# Covering a mixed greasy and charged face on a four-helix bundle

The target is a four helix bundle protein from Chitinophagaceae bacterium JS81; the sequence used may be only one domain of it. The site poses a familiar problem. Nonpolar side chains offer a surface that a binder can cover, but acidic and basic residues are scattered among them. A binder therefore has to bury grease against grease without stranding a charge, and still answer the target's charges where they lie.

Structures and binding outcomes here are all computed; none of them is an experimental finding.

Target sequence: MNDFSYKRMIVWQKSMQLTASLYPLINKLPSTENFNLCSQLRRATISVSSNIAEGSARKSGAERARFYTIARSSAIEIDSQLESAVLLRFLKESECELVNGLIMEIFKILSKLIIS

Starting binder, a 70-residue minibinder: DEKKEKAEKEADEFEKEQMKKLEAKLKALAKEMGYEYDPNGEASKSLGKYKEKREKFIKEAKEAILEAAE

In silico complex, binder last:
């Protein structure tokens, strides 16, 4: 495992916690959602951590903000798709509590990084 | 002041974009549930709850953008 600096960022570490907490919920979704909610959730989850890592490697503030904005948008997409899963009764609201907290924390940290 | 103005503009654009996405999502969910969404009509109880929760979340996220400039 390489020791890149992004691995010391709290927001990246929280994005990895989000991945670990979210995949078990995705696995509860019915197989009819494999190419809908499941694929969308998995893609958005990977996008959060990937864009944090990519942004951290950029020298210019504008370039970092661009990647962090993409990561923040992906976190919102996860929130939206989880609300859809609850609406359609694939998940209970209580099952999303930990993930929902992580999403808002990541959103707040990224918002600070984008504005800085 | 410059950061505050930038954050206010970003927050307004974020809210506008998210409200457009919410309307599109409401139309898609209504169709999946077997009816056509009417933005001026009453939604089903569960779809109305979804809309309210999304609006509340968008407001919270908008406030977080504004707080980032403080």

In the starting model, two binder helices lay on the target. Lys3, Lys6 and Ala7 of binder helix 1 met target Ile115, and Phe14 reached target Ile76 and Phe107. Further along, Leu29 covered target Leu87. On binder helix 2, Lys53 paired with target Glu83 and Glu93, while Phe57, Ala61, Ala64 and Ile65 lay near the target's Phe107 region. Each round below was compared with the incumbent, the best design up to that point.

## The charged flanks and the Leu88 edge

Round 1 combined Glu10Leu on helix 1 with Arg54Met on helix 2. The pair was disfavored by the calculation, and the incumbent stayed. Glu10 had formed a salt bridge with target Arg72, whereas Leu10 only grazed target Ile114 and Ile115. Arg54 had formed a salt bridge with target Asp79; Met54 kept the contacts with target Ser80 and Glu83 but not that pairing. Probably too little nonpolar contact was gained to repay the lost charge pairing, though the two mutations were not separated.

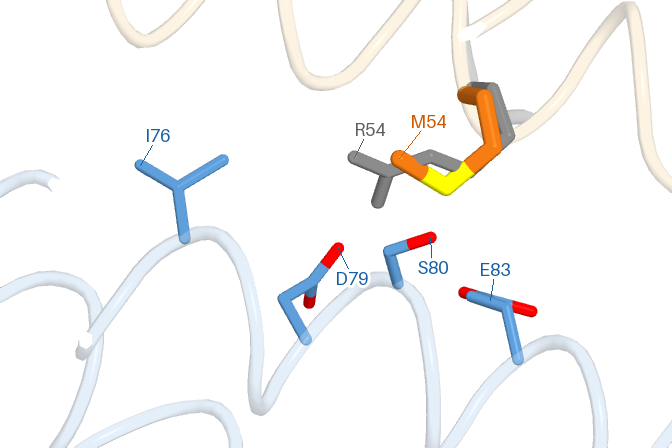
Close-up of Arg54Met near target Ile76, Asp79, Ser80 and Glu83, with the old side chain gray, the new one orange and the target's residues blue. Dashes in these pictures mark polar contacts in a single prediction; the discussion ignores those that don't recur across predictions.

Round 2 made a single mutation, Met33Leu, toward the end of helix 1. It was level with the incumbent in the prediction and was not carried forward. Met33 had no steady partner on the target, and Leu33 made only a glancing contact with target Leu88. Exchanging one nonpolar side chain for another of similar size probably changed little here.

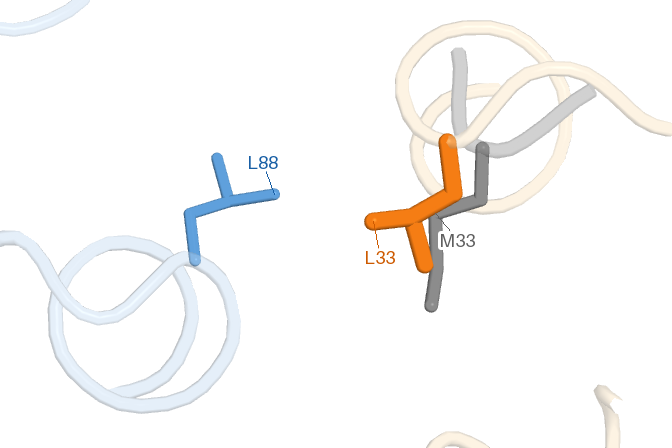
Close-up of Met33Leu beside target Leu88.

## Around target Phe107

Round 3 paired Phe14Leu on helix 1 with Ala61Tyr on helix 2. The double mutant came out ahead in the prediction and became the incumbent. Leu14 kept Phe14's contacts with target Ile76 and Phe107. Ala61 had touched only Phe107; Tyr61 added target Ile76 and Met104, plus a hydrogen bond to target Asp79. Elsewhere, Lys6 gained a hydrogen bond to the backbone of target Ile114 and Arg54 a salt bridge with Glu83, while Phe57 lost its contacts with Ile76, Asp79 and Met104. The larger side chain at 61 may have helped by covering more nonpolar surface, but the pair does not isolate it.

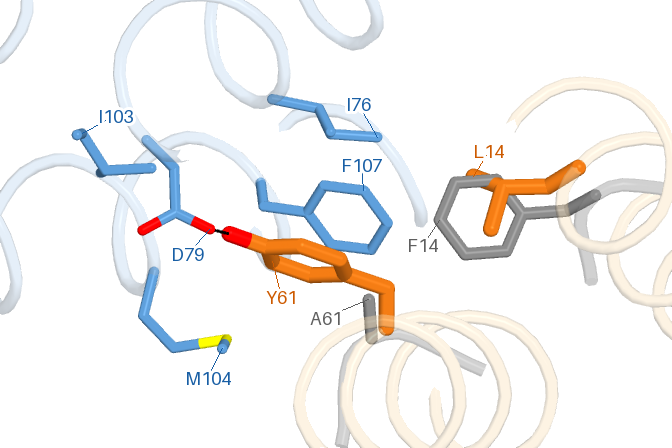
Close-up of Ala61Tyr and Phe14Leu around target Ile76, Asp79, Ile103, Met104 and Phe107.

Round 4 changed the same helix 2 position alone: Tyr61Leu. This variant was expected to be a stronger binder than the incumbent, and replaced it. Leu61 gave up the hydrogen bond to target Asp79 but kept Ile76, Met104 and Phe107. Phe57 regained Asp79 and Met104. In exchange, Leu14 lost Ile76, and Arg54 lost its contact and salt bridge with Glu83. A likely reason is that a wholly nonpolar side chain suits these three nonpolar neighbors better than one carrying a hydroxyl.

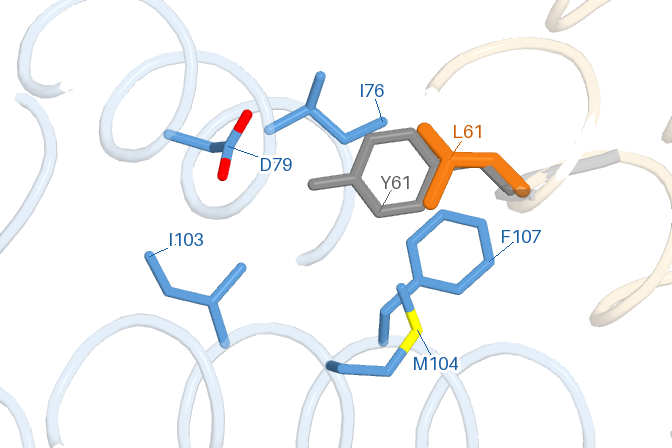
Close-up of Tyr61Leu around target Ile76, Asp79, Ile103, Met104 and Phe107.

## From target Ser73 to the basic end

Round 5 joined Glu17Phe on helix 1 to Ala68Lys near the end of helix 2. Together they came out behind in the prediction, so the incumbent was kept. Residue 17 only brushed target Ser73, before and after. Ala68 had rested on target Ser111 and Lys112; Lys68 instead lay against Lys108 and Lys112. Glu10 gained contact with Ile114, and Ile65 lost Arg72. Placing a positive charge beside two target lysines is a plausible cause, although Phe17 could also have contributed.

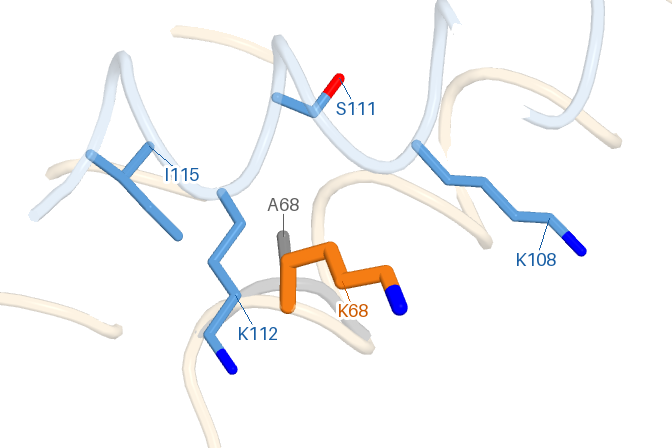
Close-up of Ala68Lys near target Lys108, Ser111, Lys112 and Ile115.

Round 6 returned to the Phe107 region with Leu14Phe and Leu61Asp. The calculation disfavored this pair by a large margin, and it was dropped. In the incumbent, Leu14 touched target Phe107, and Leu61 touched Ile76, Met104 and Phe107. The variant gave no docked arrangement reliable enough to compare contacts. An acidic side chain facing three nonpolar residues is the likelier culprit, but the pair leaves this unproven.

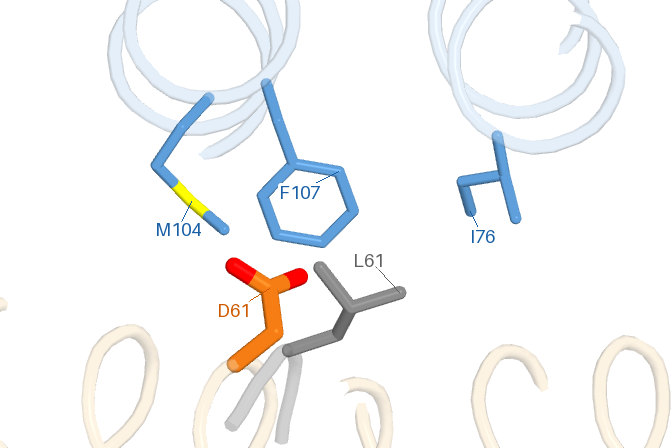
Close-up of Leu61Asp, with the variant laid onto the earlier design's pose, near target Ile76, Met104 and Phe107.

Round 7 tested Ser46Leu, early in helix 2. There was no real change in the prediction, and the incumbent remained. Ser46 had skimmed target Leu87, while Leu46 made a fuller contact with it. Nonpolar against nonpolar is sensible chemistry, yet the contacts do not explain why it brought no predicted benefit.

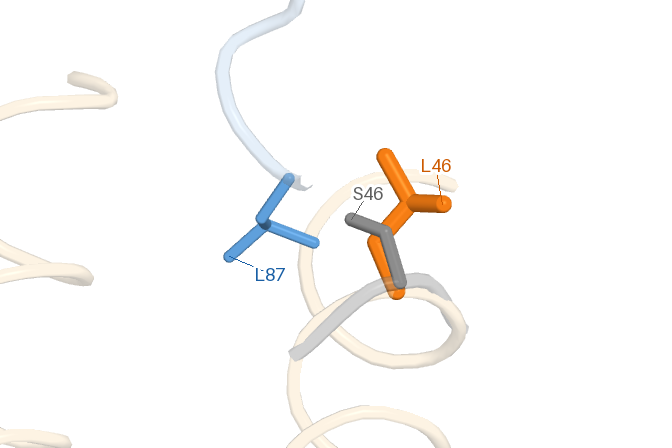
Close-up of Ser46Leu beside target Leu87.

Round 8 combined Ile65Leu and Ala69Ser, both late in helix 2. This variant was expected to be a much weaker binder and was not adopted. Ile65 had lain against target Arg72 and Phe107, and Ala69 had lightly touched Ile115. The model again settled on no trustworthy pose. Both substitutions are modest in size, and the earlier contacts do not explain so large a drop.

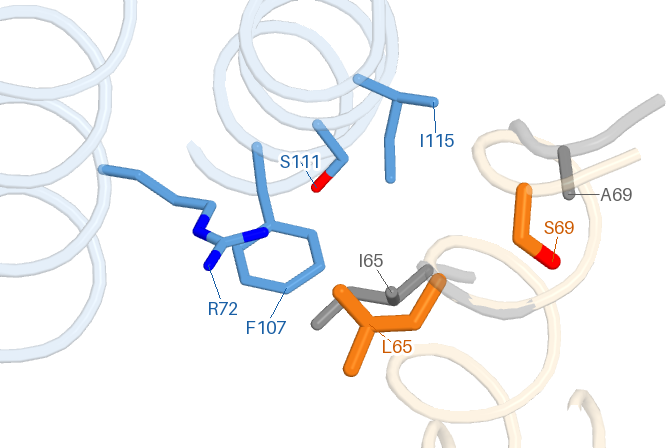
Close-up of Ile65Leu and Ala69Ser near target Arg72, Phe107, Ser111 and Ile115.

## The Leu87, Leu88 and Glu33 edge

Round 9 introduced Gln18His and Leu29Val, both on helix 1. The prediction placed the pair behind the incumbent, which stayed. His18 kept Gln18's contact with target Ile76. Leu29 had covered Ser84, Leu87 and Leu88, but Val29 held only Leu87. Lys53 and Arg54 gained contact with Glu83; Lys6 lost its hydrogen bond to the Ile114 backbone, Tyr50 lost one to Ser80, and Glu32 no longer sat close to the like-charged Glu33. The smaller valine's reduced coverage is a reasonable explanation, if not an isolated one.

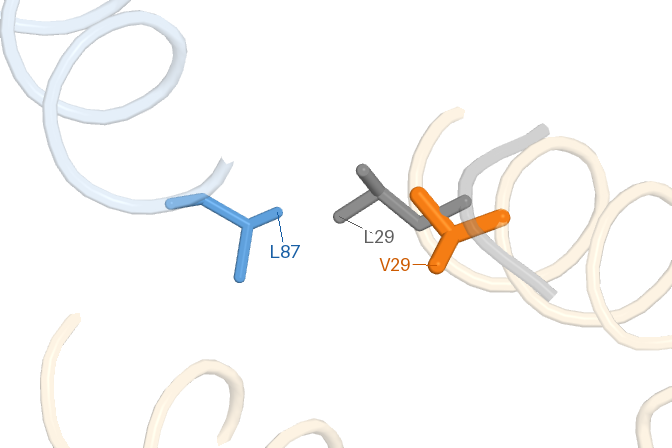
Close-up of Leu29Val beside target Leu87, with the old binder laid onto the new pose.

Round 10 carried Glu32Leu, late in helix 1, and Ala69Met, late in helix 2. The calculation disfavored the combination, leaving the incumbent in place. Glu32 had sat near target Glu33, a like charge; Leu32 removed that clash of charge and met Leu88. Met69 lost even the light touch that Ala69 had made on Ile115. On paper the change at 32 looks helpful, so the contacts do not account for the result.

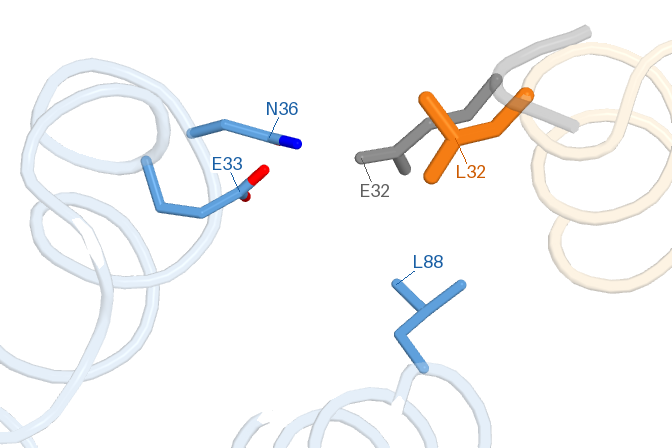
Close-up of Glu32Leu near target Glu33, Asn36 and Leu88.

## The Arg72 end and the Ser80 contact

Round 11 replaced two helix 1 residues, Lys6Arg and Glu10Arg. The outcome was about even with the incumbent, so neither mutation was carried forward. Lys6 had made hydrogen bonds to the backbone of target Ile114 and Ile115 and had also touched Ile115's side chain; Arg6 kept only the hydrogen bond to the Ile115 backbone. Arg10 exchanged the salt bridge with Arg72 for contact with Ile114. Ala64 also lost Lys108. The new nonpolar contact may have offset the lost charge pairing.

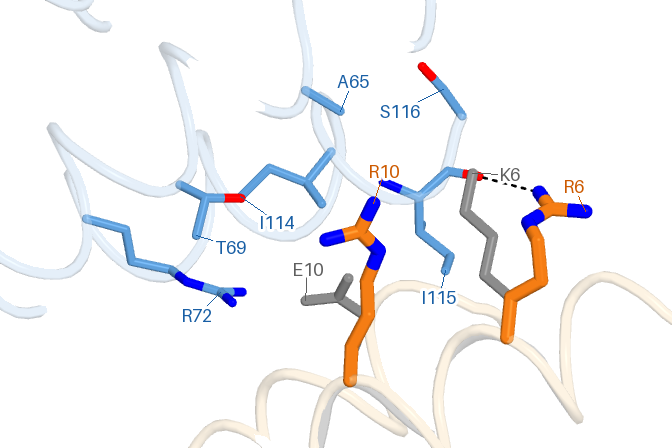
Close-up of Lys6Arg and Glu10Arg near target Ala65, Thr69, Arg72, Ile114, Ile115 and Ser116.

Round 12 put Glu10Met on helix 1 together with Tyr50Phe on helix 2. The pair was favored by the calculation and became the incumbent. Met10 lost the salt bridge with target Arg72 but still touched that residue, and added Ile114 and Ile115. Phe50 lost Tyr50's hydrogen bonds to Ser80 and its backbone, along with contact to Ser84, yet kept Glu83 and Leu87. Ile65 lost Arg72. Nonpolar Met10 beside two isoleucines offers a plausible reason, but the share owed to Phe50 is unknown.

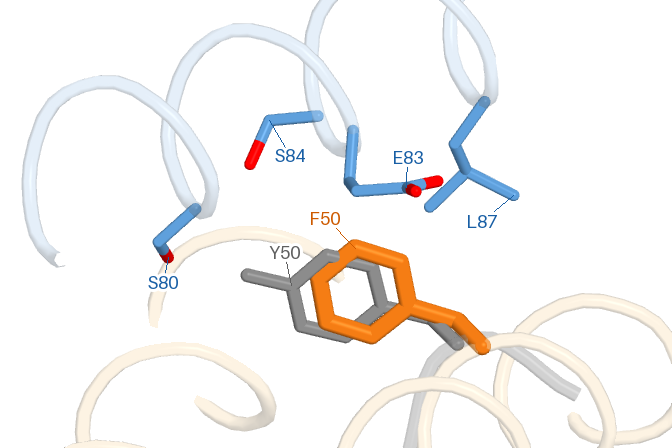
Close-up of Tyr50Phe near target Ser80, Glu83, Ser84 and Leu87.

## Leu29, Phe57 and their neighbors

Round 13 combined Lys21Arg and Leu29Val on helix 1. It fell far behind in the prediction, and the incumbent was retained. Lys21 had barely met target Ser73, whereas Leu29 had covered Leu87 and Leu88. No dependable pose emerged for the variant. Valine's smaller nonpolar surface may again have mattered, but that alone does not explain the size of the fall.

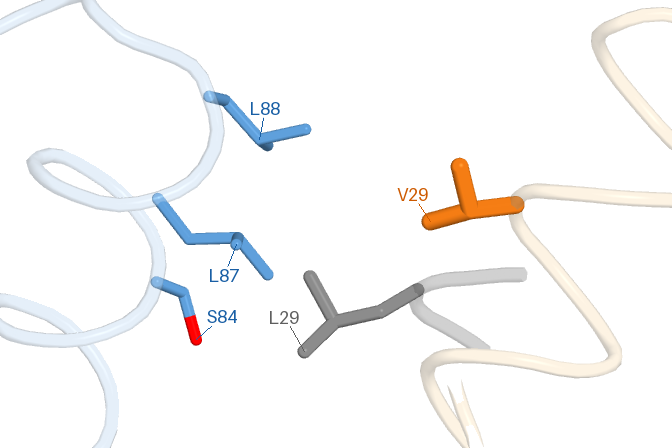
Close-up of Leu29Val, with the variant laid onto the earlier design's pose, near target Ser84, Leu87 and Leu88.

Round 14 tested Phe57Met alone, midway along helix 2. The calculation found it neither stronger nor weaker to any clear degree, and it was not kept. Phe57 had rested on target Asp79 and Met104; Met57 touched both only lightly. Meanwhile Arg54 gained contact with Asp79 and a salt bridge with Glu83, which may have compensated.

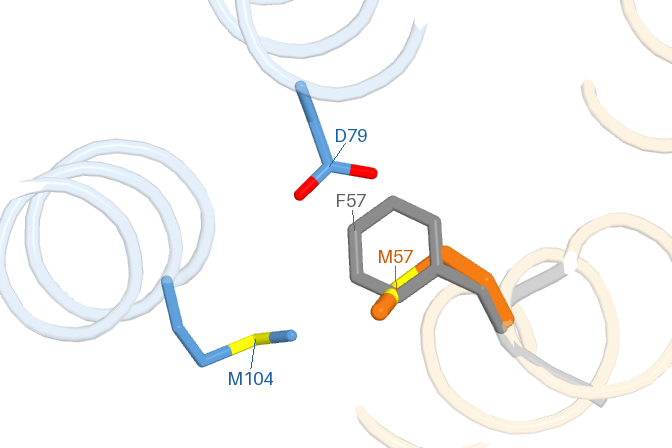
Close-up of Phe57Met near target Asp79 and Met104.

Round 15 paired Glu32Ala on helix 1 with Leu61Asp on helix 2. The double mutant was expected to be a far weaker binder, and was rejected. Glu32 had been close to target Glu33, and Leu61 had covered Ile76, Met104 and Phe107. No reliable pose was available for comparison. The probable problem is once more a negative charge among nonpolar residues, though Ala32 was not tested separately.

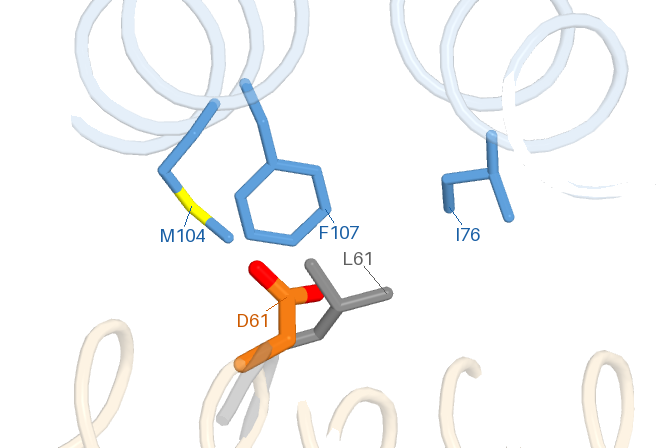
Close-up of Leu61Asp, with the variant laid onto the earlier design's pose, near target Ile76, Met104 and Phe107.

Round 16 changed two helix 2 residues, Phe57Leu and Ile65Thr. The pair was strongly disfavored by the calculation, and the incumbent stood. Phe57 had met target Asp79 and Met104, and Ile65 had met Phe107. The variant's pose was too uncertain to read. Threonine's added polarity beside Phe107 may have hurt, but Leu57 could share the blame.

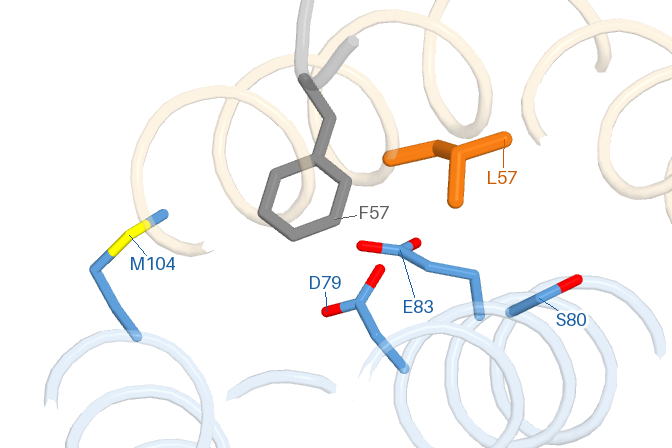
Close-up of Phe57Leu, with the variant laid onto the earlier design's pose, near target Asp79, Ser80, Glu83 and Met104.

## The overall best design

The best design was the one from round 12, carrying Glu10Met, Phe14Leu, Tyr50Phe and Ala61Leu relative to the start. It was predicted to be a far stronger binder than the starting design, with a confidently modelled interface.

Final binder: DEKKEKAEKMADELEKEQMKKLEAKLKALAKEMGYEYDPNGEASKSLGKFKEKREKFIKELKEAILEAAE

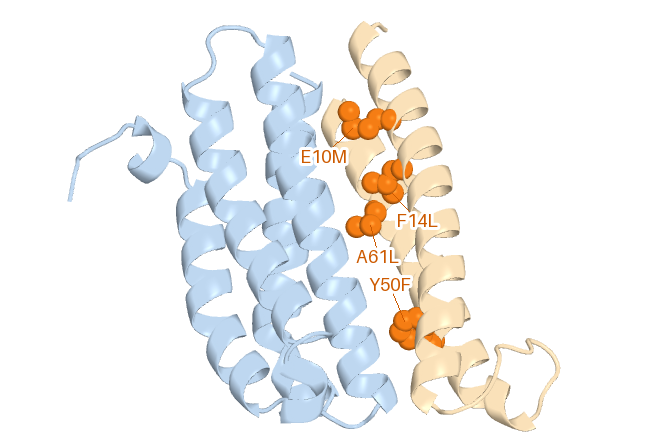
The whole final complex, with the target pale blue, the binder pale orange and the side chains that differ from the start shown as orange spheres.

## What this target wants from a binder

The predictions favored a nonpolar center with charges kept to its edges. Binder position 61 gave the clearest lesson: leucine, facing target Ile76, Met104 and Phe107, beat tyrosine in a direct comparison, and both pairs containing aspartate there fell far behind. Nearby, Ile65 is best left alone, since the pairs with leucine or threonine failed badly. Position 57 tolerated methionine as well as phenylalanine; leucine was tried only alongside Thr65.

At the Ile114 and Ile115 end, methionine at position 10 looked promising, but only in company with Phe50. Leucine and arginine at 10, each with a different partner, brought no gain. At the other end, Leu29 deserves keeping against target Leu87 and Leu88, as both pairs with valine lost ground.

For charge, the model supports Arg54 facing target Asp79 and Lys53 facing Glu83 and Glu93, though Lys53 was never varied and Arg54 only in a pair. A small, neutral residue at 68 seems safer than lysine beside target Lys108 and Lys112. Glu32 sits near target Glu33, yet neither pair that replaced it helped, so removing an apparent charge clash is not a dependable gain. Above all, avoid placing an acidic side chain against the Phe107 region.